A binder for this site on a gammaproteobacterial DNA polymerase I faced a problem of mixed chemistry. Flexible, positively charged side chains lay among prolines, glycines and small polar groups, spread over helices and loops, so charge, hydrogen bonding and shape had to be reconciled on one surface.

Target sequence: MTNTILGPEEVVNKYGVPPELIIDFLALMGDSSDYIPGVPGVGEKTAQALLQGLGGLDTLYAEPEKIAGLSFRGAKTMAAKLEQNKEVAYLSYQLATIKTDVELELTCEQLEVQQPAAEELLGAVQKV

Starting design, a 64-residue minibinder: MRRIRRMLSDFIDDAYDPEDAMVDVIDELKREGASPEAQRRAKRILSIMIRMQDMAYLLKRALQ

In silico complex, binder last:
């Protein structure tokens, strides 16, 4: 897919959540292209509403009584749905965290490999 | 499979209406002081409804 890395403003614009909540967002909505299951039936708009309303996955589970007051279809049942799917929600959080860490590590390795290879090439050309 | 996935989406979205009604029943049972057994049965009904909805979602996802 696209290799573009989104900056903080682009993440807010695209997903409607602060960058510090993108892992929580992926944990709720899931990501089929990256095998993150998410909470069944929670899509982009519902995940946005949950996080904008309560601010994080841990808060959703700590204060479930506040969820019913949010403005989306299924808000009354969402606390029960989240509790029934708590295992997959936190598994999805772990998967999203691991994916992000792996992508950061691969980017650093790609830069280090490219830098030494470019330096070696320049050295070889300069030699007679 | 596009039509079938759309039919499942409608089922999943429509399931929220009877779920919301069941939440209201549970809240009324609590307010009326219904027996612990009656309250457990009502909560079990909601749990089954949510599971059916979630299974419909997983079926839809398997058809991608």
């Amino acid at each position: 897919m696209t290799n573009t890395i989104l900056g903080p403003e682009e993440v807010v614009n695209k997903y409607g959540v602060p960058p510090e909540l993108i892992i929580d967002f992926l944990a709720l909505m899931g990501d089929s292209s990256d095998y993150i299951p998410g909470v069944p039936g929670v899509g982009e708009k519902t995940a946005q509403a949950l996080l904008q309303g309560l601010g994080g996955l841990d808060t959703l589970y700590a204060e479930p009584e506040k969820i019913a007051g949010l403005s989306f279809r299924g808000a009354k049942t969402m606390a029960a749905k989240l509790e029934q799917n708590k295992e997959v929600a936190y598994l999805s959080y772990q998967l999203a965290t691991i994916k992000t860490d792996v992508e950061l590590e691969l980017t650093c390795e790609q830069l280090e490999v490219q830098q030494p290879a470019a330096e070696e090439l320049l050295g070889a050309v300069q030699k007679v | 499979m596009r039509r079938i996935r759309r039919m499942l989406s409608d089922f999943i979205d429509d399931a929220y209406d009877p779920e919301d009604a069941m939440v209201d029943v549970i809240d009324e049972l609590k307010r009326e002081g219904a027996s612990p057994e009656a309250q457990r049965r009502a909560k079990r009904i909601l749990s089954i409804m949510i599971r059916m909805q979630d299974m419909a979602y997983l079926l839809k996802r398997a058809l991608q």

All structures and changes in binding came from computational assessment of predicted interfaces, and none was measured. Each candidate carried one substitution and was compared with the parent, the best design up to that point.

## Glycine at position 13

The first candidate had glycine in place of Asp13, whose backbone, in the binder's first helix, hydrogen-bonded to target Arg73. The likely result was a large loss of predicted affinity. No reliable binding pose emerged. Glycine retains the backbone groups, but its flexibility may have loosened the helix presenting them.

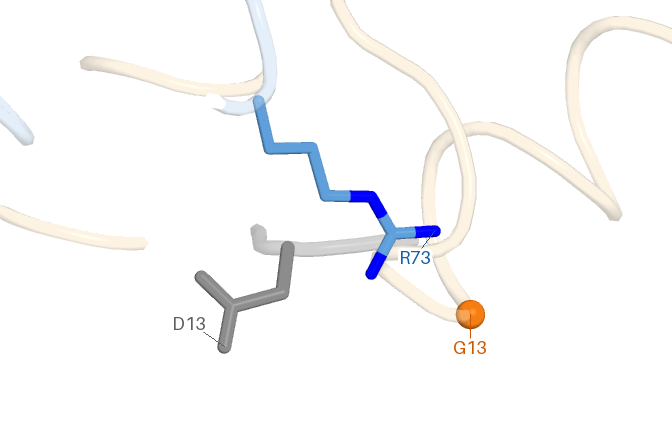
Glycine in place of Asp13, overlaid on the parent's pose near Arg73, with the old side chain gray, the new residue orange and the target blue. Each close-up shows one of several predicted models, with close polar atoms joined by dashes; some don't hold up in repeat predictions, and the text doesn't count them.

## Phenylalanine at position 46

Phenylalanine was introduced in place of second-helix Leu46, which grazed target Thr77 and Ala80. If tested, this candidate would be expected to fall far behind the parent. It could not be placed confidently, perhaps because the position lacked room for a ring.

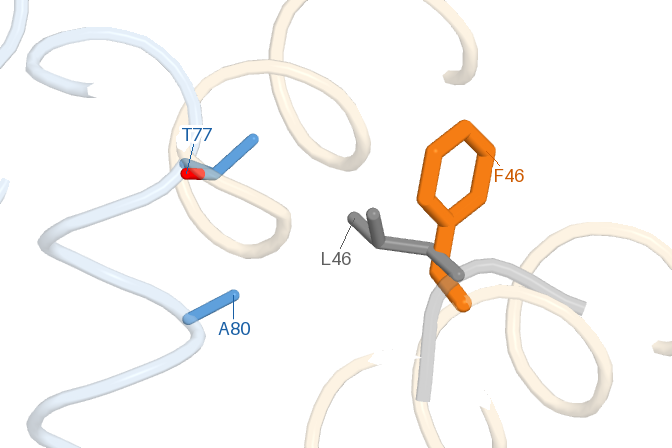
Phenylalanine in place of Leu46, overlaid on the parent's pose beside Thr77 and Ala80.

## Histidine at position 57

Histidine was tried in place of Tyr57, which rested against target Pro40 and Gly41. Modelled binding dropped sharply. The complex became uncertain, suggesting that a smaller, more polar ring covered this loop poorly.

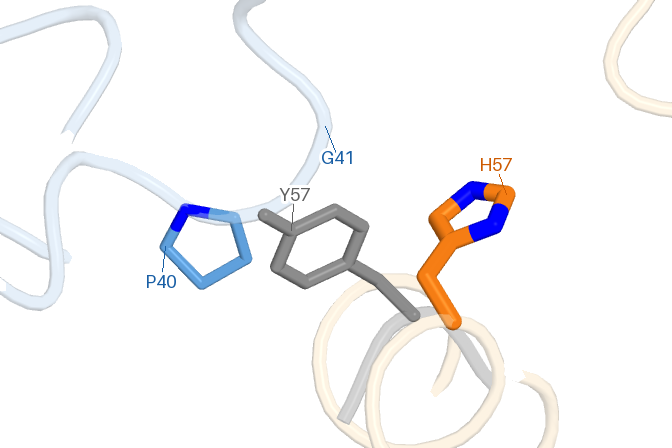
Histidine in place of Tyr57, overlaid on the parent's pose by Pro40 and Gly41.

## Leucine at position 20

This candidate carried leucine in place of Asp20, which lay against target Lys76. The prediction pointed to much weaker affinity. No dependable pose was found, possibly because leucine offered neither charge nor side-chain hydrogen bonds to polar surroundings.

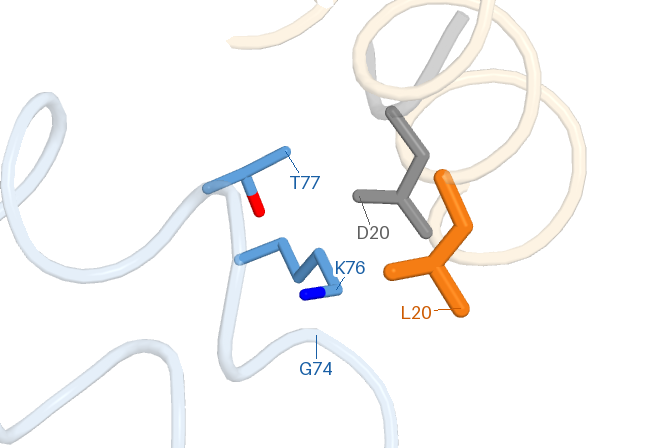
Leucine in place of Asp20, with target Gly74, Lys76 and Thr77.

## Arginine at position 14

Arginine was put in place of Asp14, a first-helix residue without persistent target contact. In a test, it would be expected to outperform the parent. Arg14 only brushed target Arg73, but binder Asp13 gained a salt bridge to that residue, while Tyr16 packed against target Thr77 and Asp20 hydrogen-bonded to it. The benefit thus seemed indirect, and this candidate became the parent.

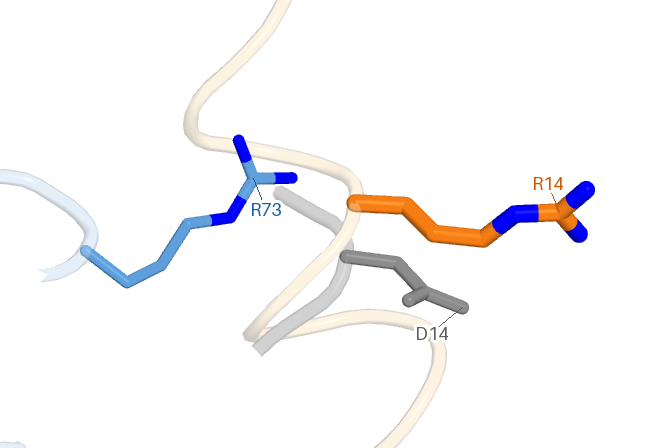
Arginine in place of Asp14, near target Arg73.

## Tyrosine at position 24

Tyrosine was tried in place of Asp24, the salt-bridge partner of target Lys76. Computed binding fell steeply. The candidate had no convincing pose, plausibly because a bulky, neutral ring could not replace the charge pair.

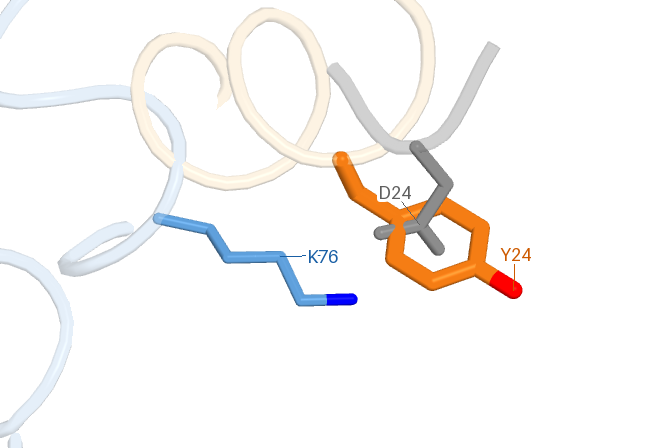
Tyrosine in place of Asp24, overlaid on the parent's pose beside Lys76.

## Tryptophan at position 16

This candidate had tryptophan in place of Tyr16, which packed against target Arg73, Gly74, Thr77 and Lys81. The prediction indicated a gain in affinity. Tryptophan kept those contacts and reached target Met78, while binder Asp20 added hydrogen bonding with Thr77 through backbone groups. The broader ring probably covered the patch more fully, and it was carried forward.

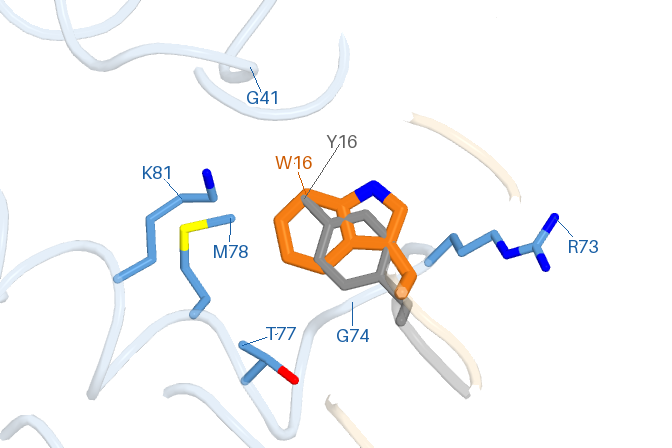
Tryptophan in place of Tyr16, among target Arg73, Gly74, Thr77, Met78 and Lys81.

## Aspartate at position 47

Aspartate was introduced in place of Ser47, which hydrogen-bonded to target Gln84 through both backbone and side chain. If tested, it would be expected to trail the parent. Only the side-chain interaction survived. Its lost backbone bond apparently outweighed new contacts from binder Asp20 and Asp24 to target Gly74 and Lys76, respectively.

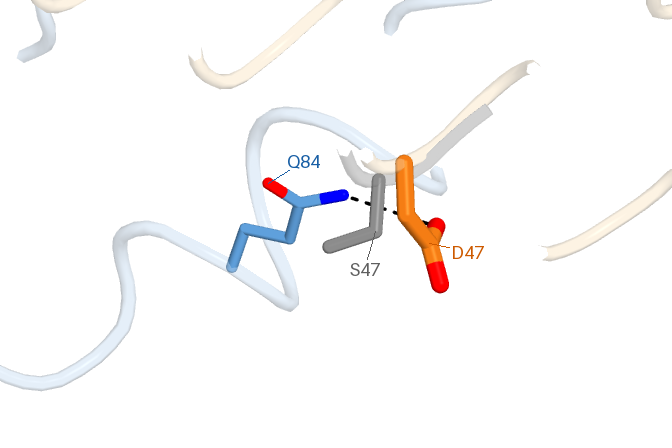
Aspartate in place of Ser47, facing target Gln84.

## Arginine at position 46

Arginine was tried in place of Leu46, still in light contact with target Thr77 and Ala80. Binding declined greatly in the model. No trustworthy pose remained. As with phenylalanine, crowding was a possible cause, here perhaps compounded by nearby target lysines.

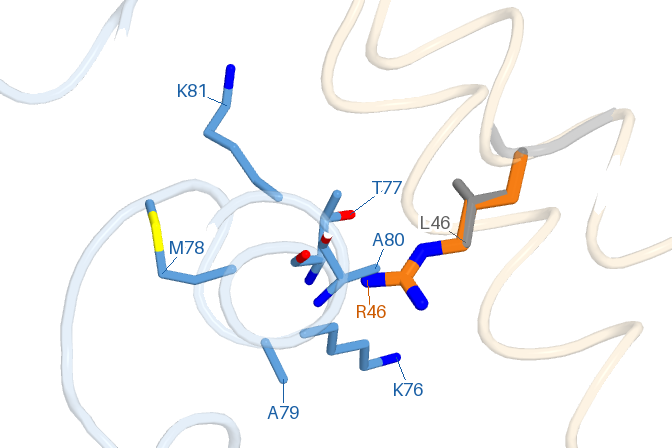
Arginine in place of Leu46, overlaid on the parent's pose along target Lys76 to Lys81.

## Histidine at position 16

This candidate carried histidine in place of Trp16, which spanned target Arg73, Gly74, Thr77, Met78 and Lys81. A severe loss of affinity was predicted. The binder's placement became doubtful, suggesting that aromatic character was insufficient without a broad nonpolar face.

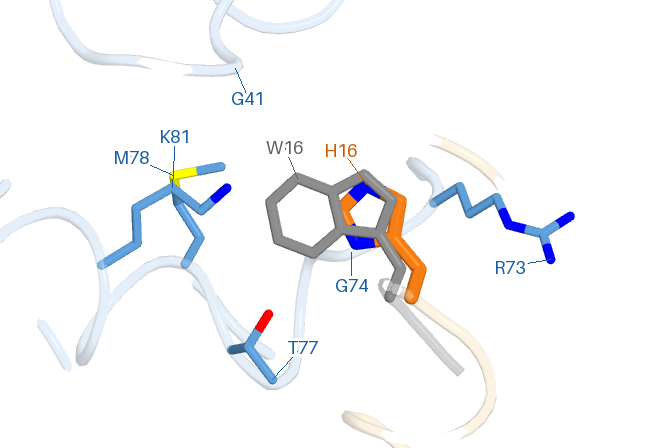
Histidine in place of Trp16, with target Arg73, Gly74, Thr77, Met78 and Lys81.

## Alanine at position 58

Alanine was put in place of Leu58, a second-helix residue with no lasting target contact. It would be expected to test roughly level with the parent. Alanine likewise made no stable contact, so leucine had probably contributed little. The parent was kept.

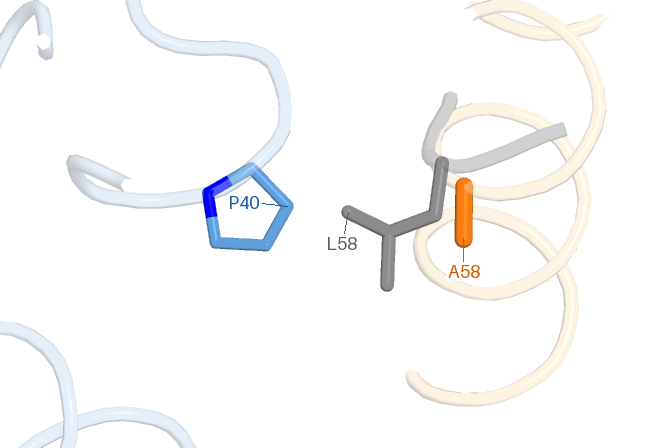
Alanine in place of Leu58, near target Pro40.

## Serine at position 17

Serine was tried in place of Asp17, which formed a salt bridge with target Arg73. Modelled binding weakened drastically. The pose could not be resolved with confidence, consistent with a short, neutral hydroxyl failing to hold the arginine.

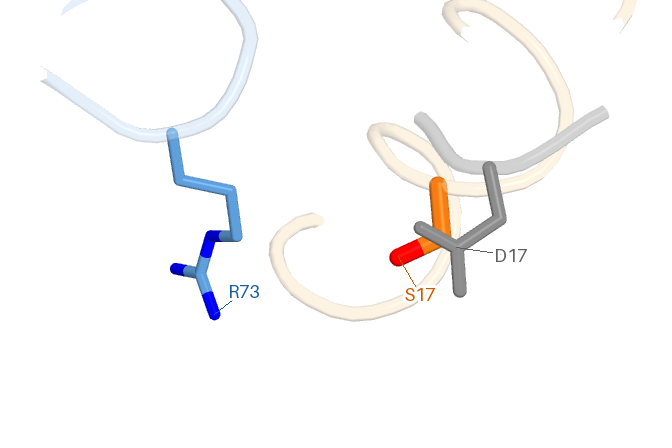
Serine in place of Asp17, beside target Arg73.

## Tyrosine at position 58

This candidate had tyrosine in place of Leu58, which remained without regular target contact. Predicted affinity improved. Tyr58 packed against target Pro40, and binder Asp20 gained a hydrogen bond to the target's Gly74 backbone. Aromatic rings stack well on proline, and this one probably reached a surface that leucine and alanine missed. It became the parent.

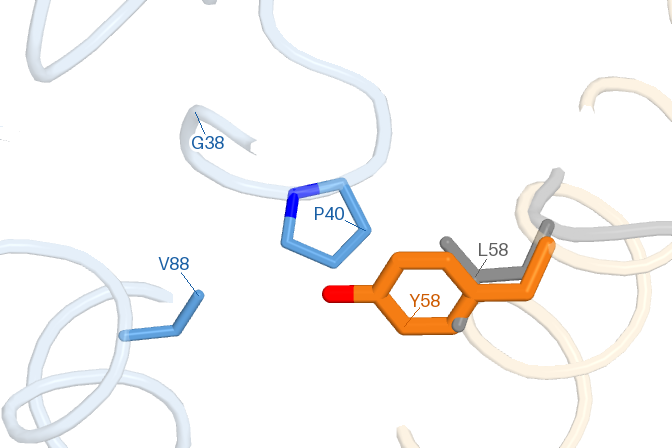
Tyrosine in place of Leu58, with target Gly38, Pro40 and Val88.

## Serine at position 54

Serine was introduced in place of Asp54, which touched target Pro40, formed a salt bridge with Lys81 and hydrogen-bonded to Asn85. If tested, it would be expected to lag behind the parent. Serine kept the proline contact but lost Asn85 and held Lys81 only by a hydrogen bond. That weaker pairing probably outweighed a new bond from binder Asp20 to the target's Lys76 backbone.

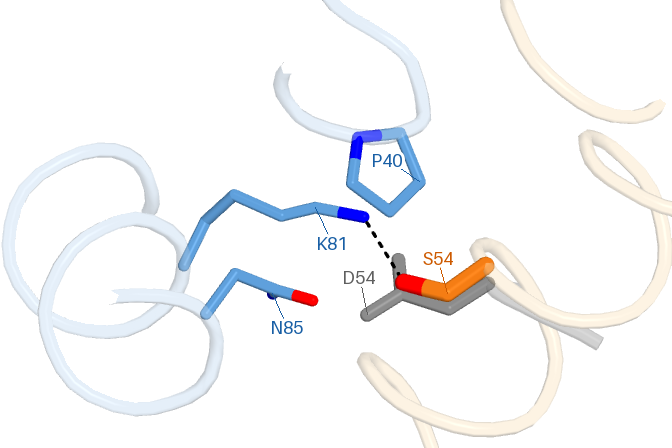
Serine in place of Asp54, among target Pro40, Lys81 and Asn85.

## Glutamate at position 14

Glutamate was tried in place of Arg14, which skimmed target Arg73. Computed binding held about steady. Glutamate made the same marginal contact, so positive charge was unlikely to explain the earlier gain. Both residues favor helices more than aspartate does, which might account for it. Arg14 stayed.

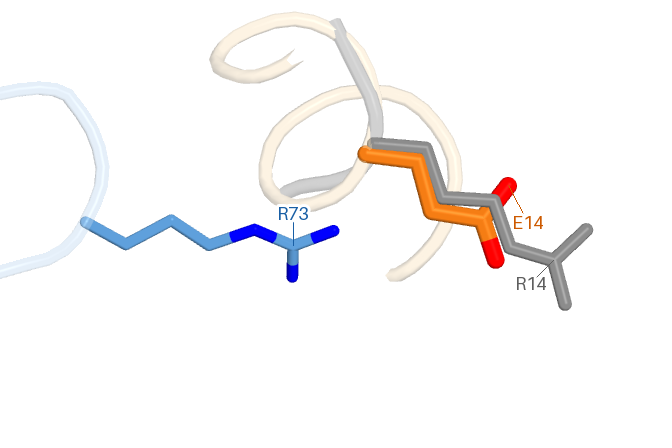
Glutamate in place of Arg14, near target Arg73.

## Glutamate at position 16

This candidate carried glutamate in place of Trp16, the ring covering target Arg73, Gly74, Thr77, Met78 and Lys81. The prediction suggested far lower affinity. Glu16 still touched Arg73 and, like binder Glu19, gained a salt bridge to Lys81. However, it lost the ring's other packing, Asp20 left Gly74, and binder Val23 replaced Glu19 against Thr77. Charge pairing apparently could not compensate for lost coverage.

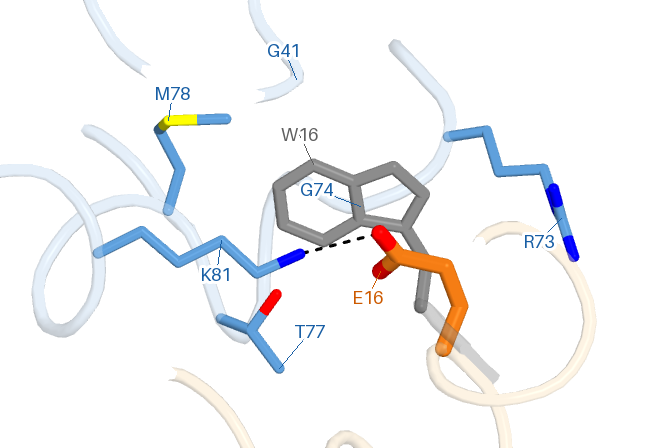
Glutamate in place of Trp16, with target Arg73, Gly74, Thr77, Met78 and Lys81.

## Threonine at position 20

Threonine was put in place of Asp20, which by now hydrogen-bonded to target Gly74 and Thr77 and packed against Gly74 and Lys76. In a test, it would be expected to finish far below the parent. Only the Lys76 packing remained. Together with leucine, this implied a need for the carboxylate, well suited to accepting hydrogen bonds at the start of a target helix.

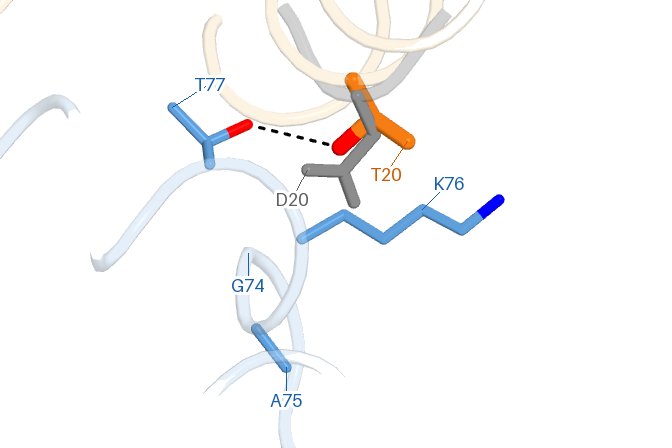
Threonine in place of Asp20, beside target Gly74, Ala75, Lys76 and Thr77.

## Glutamate at position 13

Glutamate was tried in place of Asp13, whose backbone hydrogen-bonded to target Arg73. Modelled binding was essentially unchanged. Glu13 packed against Arg73 instead, apparently an even exchange that glycine could not have offered. Asp13 was retained.

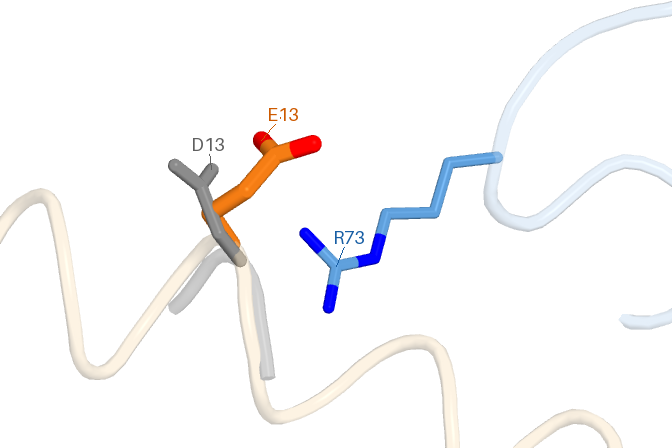
Glutamate in place of Asp13, beside target Arg73.

## Requirements of the site

The best design combined Arg14, Trp16 and Tyr58. Its interface was confidently modelled, and its predicted binding far exceeded that of the starting design.

Final sequence: MRRIRRMLSDFIDRAWDPEDAMVDVIDELKREGASPEAQRRAKRILSIMIRMQDMAYYLKRALQ

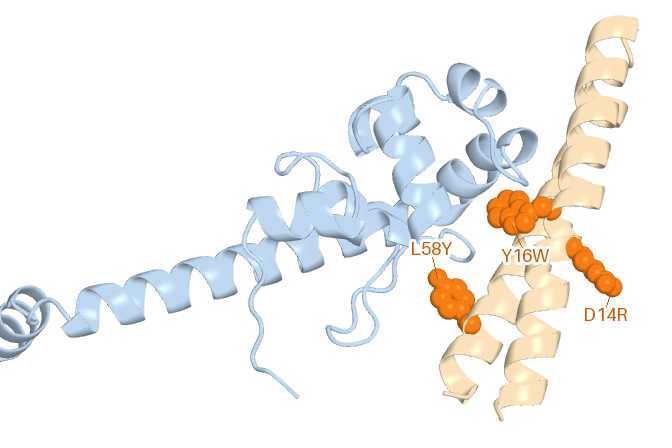
The final complex, with the target pale blue, the binder pale orange and side chains differing from the start as orange spheres.

The predictions favored binder aspartates at 17, 24 and 54, paired with target Arg73, Lys76 and Lys81, and another at 20, hydrogen-bonded to Gly74 and Thr77. They also favored large rings: tryptophan at 16, reaching target Met78, and tyrosines at 57 and 58 over Pro40. Serine suited position 47, opposite target Gln84. Position 13 accepted either acid, and arginine and glutamate served similarly at 14.

They disfavored neutral replacements for those four aspartates, histidine at 16 or 57, glycine at 13, and side chains larger than leucine at 46. Even against this basic surface, adding an acid at 16 or 47 was predicted to weaken binding.